# Substitutions in a minibinder against glutaredoxin

The target is glutaredoxin from Sphingomonadaceae.

Target sequence: MASAYRARGSAAAPIVIYGSRWCGITMMVRRHLDRAGIPYRFVDWEAHPEVRSELEWLAGGRLASPTIKLGGQVLVQPSMRELEWALARVGYR

Starting binder sequence: GKMTADEFEAKVRALVEADASLEDAEALMAEVAASLGLSNPGMFADPDRPTLSFSNGDEGELTFESREAAEEVFDLVVDAMEAALERELA

Predicted structure:
Amino acid sequence: MASAYRARGSAAAPIVIYGSRWCGITMMVRRHLDRAGIPYRFVDWEAHPEVRSELEWLAGGRLASPTIKLGGQVLVQPSMRELEWALARVGYR
Amino acid sequence: GKMTADEFEAKVRALVEADASLEDAEALMAEVAASLGLSNPGMFADPDRPTLSFSNGDEGELTFESREAAEEVFDLVVDAMEAALERELA
Repeated sequence: MASAYRARGSAAAPIVIYGSRWCGITMMVRRHLDRAGIPYRFVDWEAHPEVRSELEWLAGGRLASPTIKLGGQVLVQPSMRELEWALARVGYR
Repeated sequence: GKMTADEFEAKVRALVEADASLEDAEALMAEVAASLGLSNPGMFADPDRPTLSFSNGDEGELTFESREAAEEVFDLVVDAMEAALERELA
């Protein structure tokens, strides 16, 4: 269990989840992080259409939910395994 | 052929009843998407329509009898995948 440090504020970069509030995969990721006590910001592109162009650029020309900025990296529709590995790498796990 | 909303719902309920693995749930998502001609699916609800969409671009939809019916199946999928994930991490 990776509880030896405060993952939320001491060793970890902010997590930003971009996506649609109606996307099931995005909802599952958010619920997972909520249960794990991992802080993040959610940016709903239905409410913030101005972010769509940047997100398309980040995802190689498509708008993909979720797109997660974490620790200086961008995860486009990651598997839960990819997400867990990334969380561990930046100190949340 | 194309998977119908009724067929999808039945498969989702079977996953829930079986406490299916995350891999099985992901396989169903791939199956429904493939039946609709899609290769990189998400699952999206719509607050105003009785549909689940399996593409960001509103391509590939399943139409349910009501918005509430679509919402129920949506919630079942999300809950099942979350529960399966938690069992794998336990």

All structures and binding effects described here are computed predictions, and none has been measured.

## 1. E86→Y

The substitution E86→Y, in helix 3 of the binder, is predicted to be deleterious. E86 lies against the target's R35 and forms a salt bridge with it, whereas the mutant cannot be placed on the target with confidence. Tyrosine is uncharged, so the lost ion pair is a likely cause. The starting design remains the incumbent, the best design so far.

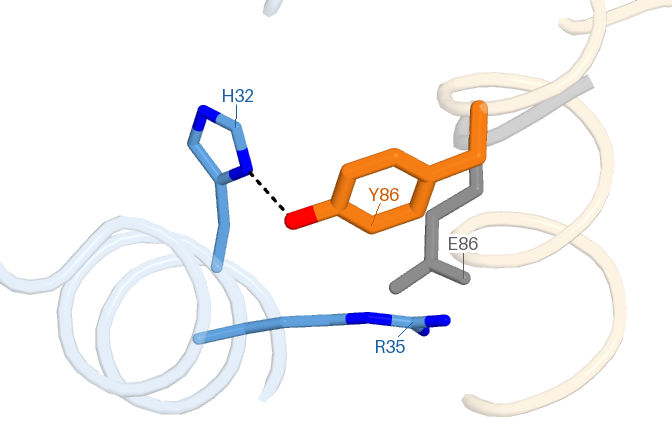
E86→Y beside target H32 and R35, with the old side chain in gray, the new one in orange and target residues in blue. The close-ups each come from a single predicted structure, whose polar contacts are dashed; the text counts only contacts that most of the models share.

## 2. G42→N

With G42→N, in a binder loop, predicted affinity rises. Glycine makes no persistent contact, while asparagine reaches the target's I25. Elsewhere, binder E26 and D75 gain salt bridges to target R81 and R31 respectively, and binder L22 moves from target M80 to R81. Binder N56 loses its hydrogen bond to the backbone of target L63, and binder V78 leaves target G24. The benefit may come from this wider adjustment as well as the new side chain. The mutant becomes the incumbent.

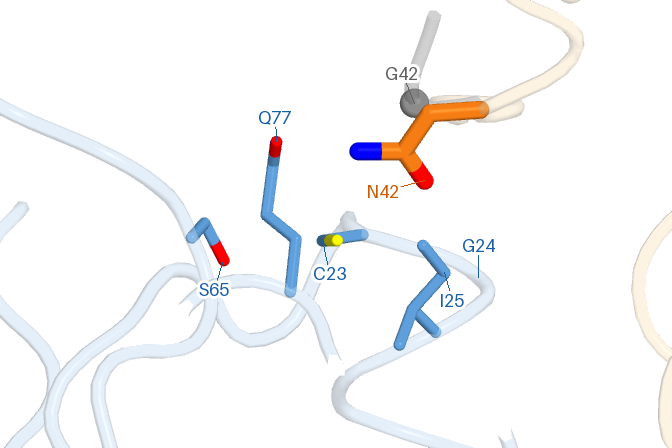
G42→N with target C23, G24, I25, S65 and Q77.

## 3. L89→D

L89→D, at the end of helix 3, is predicted to be severely damaging. Leucine rests against the target's E84, and with aspartate no reliable binding arrangement emerges. Repulsion between the neighboring carboxylates is a plausible reason. L89 is kept.

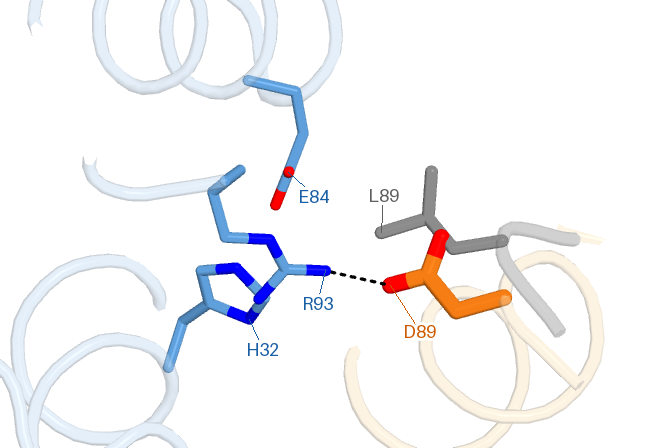
L89→D with target H32, E84 and R93.

## 4. F74→A

The helix 3 mutant F74→A is predicted to bind far worse. The phenylalanine ring covers target C23, G24 and M27, and without it the binder's position becomes uncertain. Glycine exposes backbone that a broad ring can lie against, and alanine is probably too small to cover this surface. The incumbent stands.

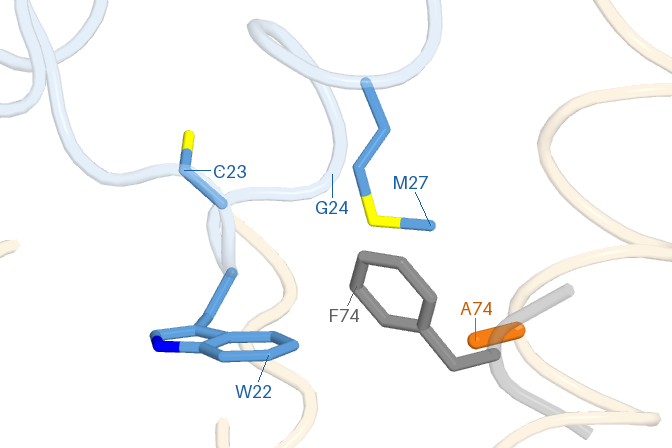
F74→A with target W22, C23, G24 and M27.

## 5. D75→F

D75→F, also in helix 3, is predicted to be highly advantageous. The aspartate's salt bridge to target R31 gives way to packing between phenylalanine and target M27. The binder loop also gains contacts, N42 with target Q77 and F44 with target S20 and S65. Methionine pairs well with aromatic rings, and burying it may be worth more than an exposed ion pair. F75 joins N42 in the incumbent.

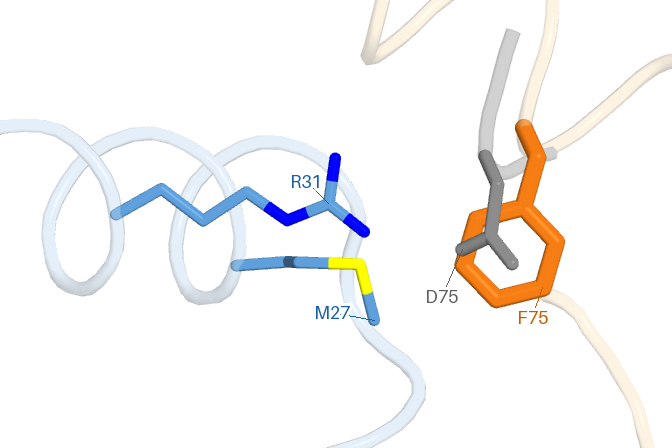
D75→F with target M27 and R31.

## 6. V78→D

Predicted affinity falls steeply with V78→D, in helix 3. Valine touches target M27 and R31, while aspartate touches M28 and R31 and forms a salt bridge with the latter. Binder E82 and L85 gain contacts, but binder N42, F44 and F74 lose target Q77, S20 and W22 respectively. Stripping water from a carboxylate beside methionines probably costs more than the bridge repays. V78 stays.

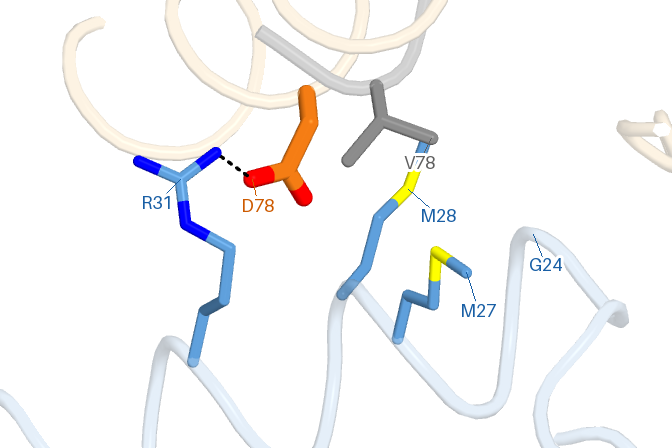
V78→D with target G24, M27, M28 and R31.

## 7. S39→A

The loop substitution S39→A is predicted to be neutral. Neither serine nor alanine makes lasting contact with the target, so removing the hydroxyl presumably matters little to the interface. The substitution is not carried forward.

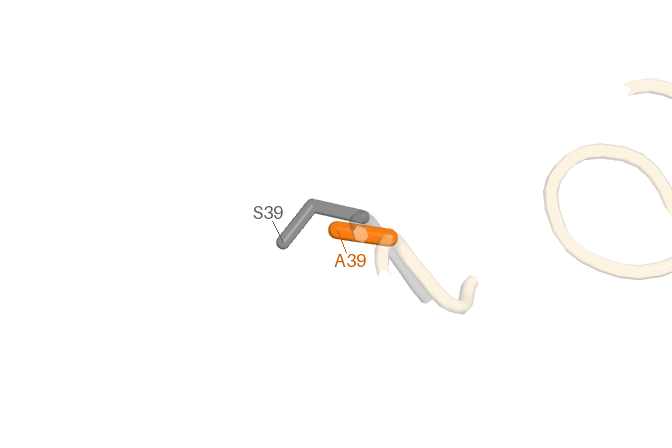
S39→A, with no target residue near enough to be drawn.

## 8. N42→K

For N42→K, in the binder loop, the predicted effect is negative. In the incumbent, asparagine touches target I25 and Q77 and hydrogen-bonds to the backbone of S65. Lysine keeps only the Q77 contact, although binder E86 gains a hydrogen bond to target H32. A short amide appears to fit here better than a long, charged chain, and N42 is retained.

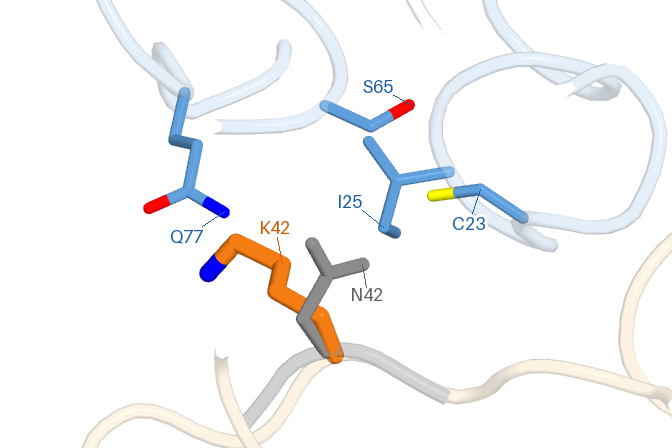
N42→K with target C23, I25, S65 and Q77.

## 9. D79→P

D79→P, within helix 3, is predicted to be damaging. The salt bridge to target R31 disappears, and proline offers no stable contact in return. Binder V78 also loses target R31, and binder N42 loses target Q77. Proline lacks a backbone amide hydrogen, so it may disturb the helix as well as remove the charge. The incumbent is unchanged.

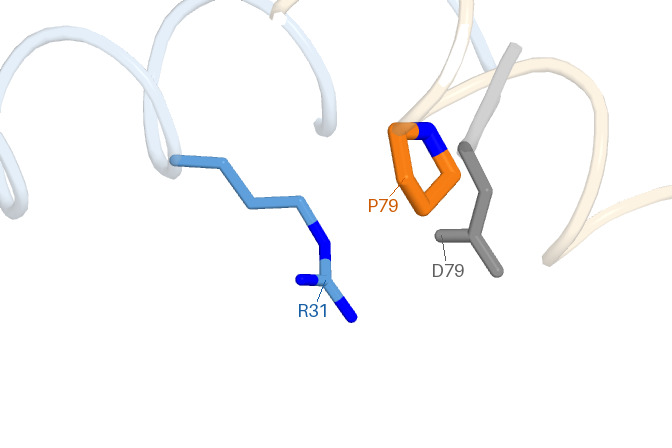
D79→P with target R31.

## 10. F75→E

The mutant F75→E, in helix 3, is predicted to bind worse. Glutamate trades the packing against target M27 for a salt bridge to R31, like the one aspartate made here. Binder N42, F44 and F74 also part from target Q77, S20 and W22 respectively. Both acids fare worse than phenylalanine, which suggests that nonpolar contact matters more than charge pairing at this position. F75 remains.

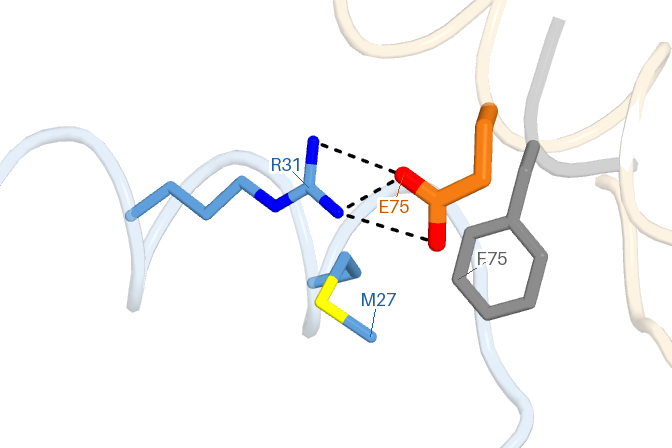
F75→E with target M27 and R31.

## 11. V78→L

V78→L, in helix 3, is predicted to be tolerated, with essentially no change in affinity. Where valine meets target M27 and R31, leucine meets G24, M27 and M28. Meanwhile binder N42 loses target Q77 and binder F74 loses target W22, so gains and losses may cancel. Together with the aspartate mutant, this suggests that nonpolar character matters more here than exact size. The incumbent keeps valine.

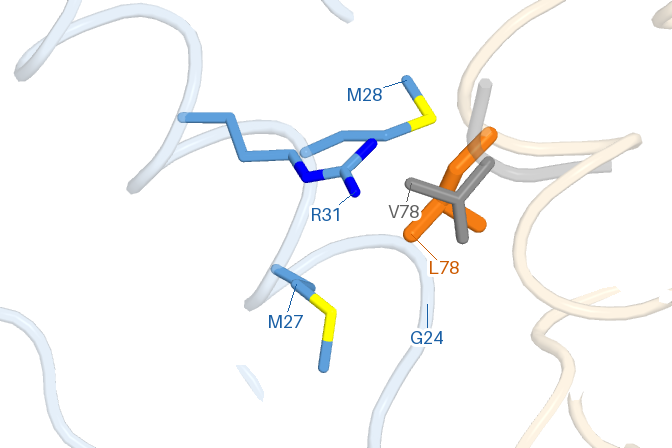
V78→L with target G24, M27, M28 and R31.

## 12. L85→F

L85→F, late in helix 3, is predicted to be beneficial. Leucine sits against target H32 and M80, and phenylalanine keeps both while extending to E84. The larger ring probably fills this site more completely, outweighing the lost contact between binder V78 and target R31. The new incumbent carries N42, F75 and F85.

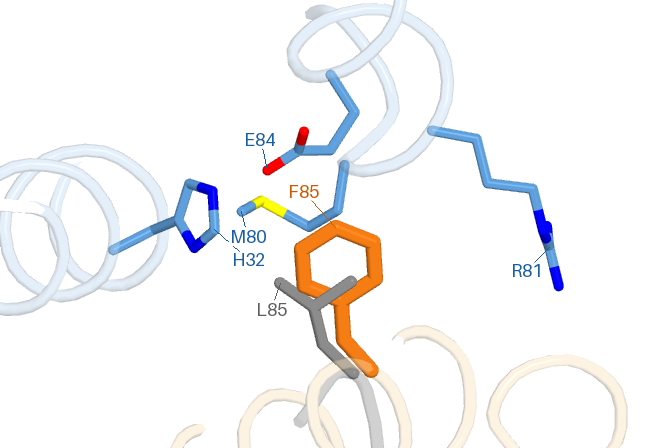
L85→F with target H32, M80, R81 and E84.

## 13. F74→G

With F74→G, in helix 3, predicted affinity falls sharply. The incumbent's ring spans target W22, C23, G24 and M27, and glycine holds none of them. New contacts of binder V78 with target M28 and binder F85 with target R81 do not compensate. As with alanine, lost packing is the likely cause, and glycine may also loosen the helix. F74 is kept.

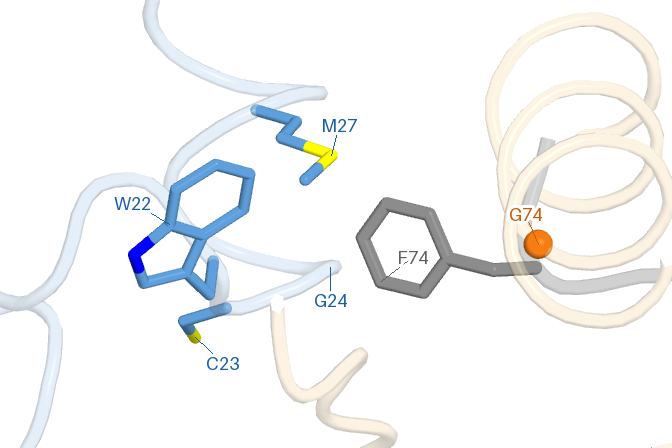
F74→G with target W22, C23, G24 and M27.

## 14. F74→H

F74→H, at the same position, is predicted to be strongly deleterious. Histidine still touches target G24 and M27 and adds a hydrogen bond to the G24 backbone, but it gives up W22 and C23. Extra packing by binder V78 and F85 does not rescue the mutant. The site seems to need a large nonpolar surface, which a smaller polar ring cannot supply. The incumbent stands.

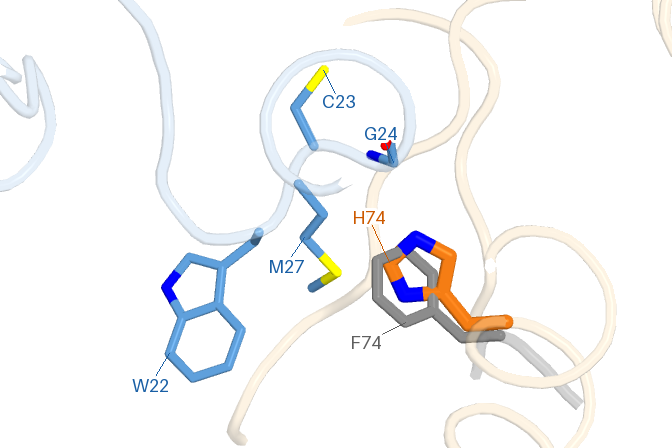
F74→H with target W22, C23, G24 and M27.

## 15. E82→D

The predicted effect of E82→D, in helix 3, is neutral. Aspartate keeps the salt bridges to target R31 and R35 but loses glutamate's packing against them, while binder F75 picks up target W22. Charge appears to count for more than length here. E82 stays in the incumbent.

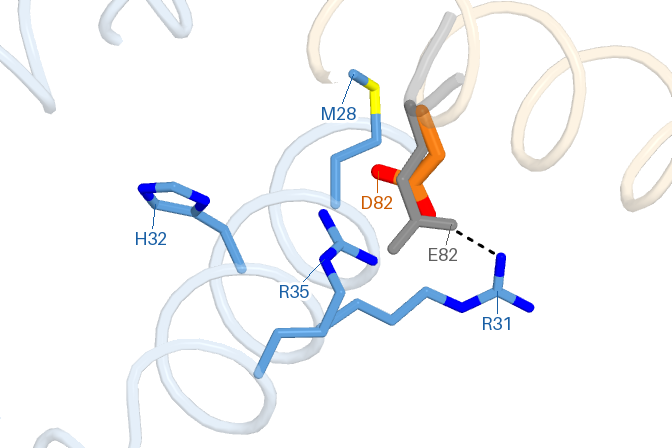
E82→D with target M28, R31, H32 and R35.

## 16. F85→E

Predicted affinity falls with F85→E, in helix 3. Glutamate retains target M80 and forms a salt bridge with R35, but the contacts with H32 and E84 vanish, and binder L89 also loses target E84. As at position 75, an ion pair seems a poor exchange for aromatic packing. F85 is retained.

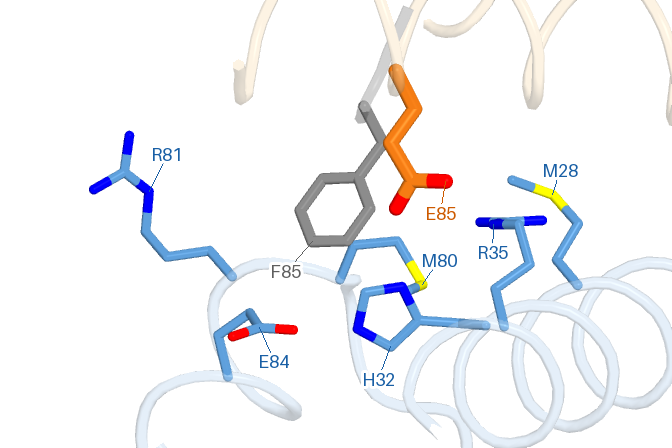
F85→E with target M28, H32, R35, M80, R81 and E84.

## The final design and what the target favors

The best design combines G42→N, D75→F and L85→F. It is predicted to bind far better than the starting design, and its interface is modelled with confidence.

Final binder sequence: GKMTADEFEAKVRALVEADASLEDAEALMAEVAASLGLSNPNMFADPDRPTLSFSNGDEGELTFESREAAEEVFFLVVDAMEAAFERELA

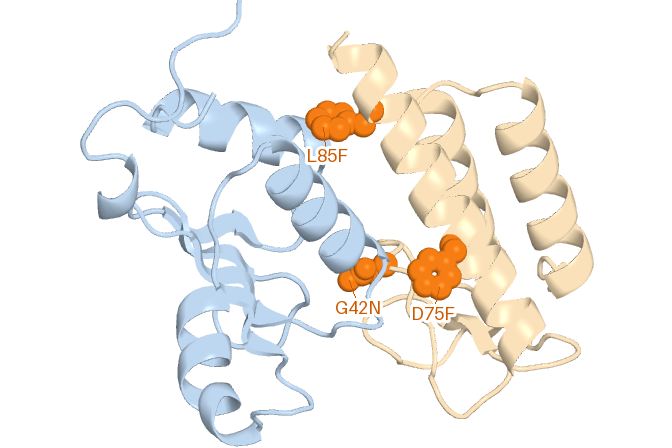
The whole final complex, with the target in pale blue, the binder in pale orange and the side chains that differ from the start as orange spheres.

The predictions favor a nonpolar face on binder helix 3. Position 74 is best served by phenylalanine, lying over target W22, C23, G24 and M27. Phenylalanine is also preferred at 75, against target M27, and at 85, against target H32, M80 and E84. Position 78 accepts valine or leucine, and leucine suits 89.

Beside this face, the predictions favor acidic side chains at binder 79 and 82, opposite target R31 and R35, with either acid serving at 82. Glutamate is preferred to tyrosine at 86, although its initial salt bridge is absent from the final model. In the binder loop, asparagine is favored at 42, where it meets target I25, S65 and Q77. Binder M43 and A45 make backbone hydrogen bonds to target G24 and W22, but no mutant tests their importance.

The predictions argue against small or polar residues at 74, lysine at 42, proline at 79, and acids at 75, 78, 85 or 89. At 75, 78 and 85, nonpolar packing is favored even when an acid can reach one of the target's arginines.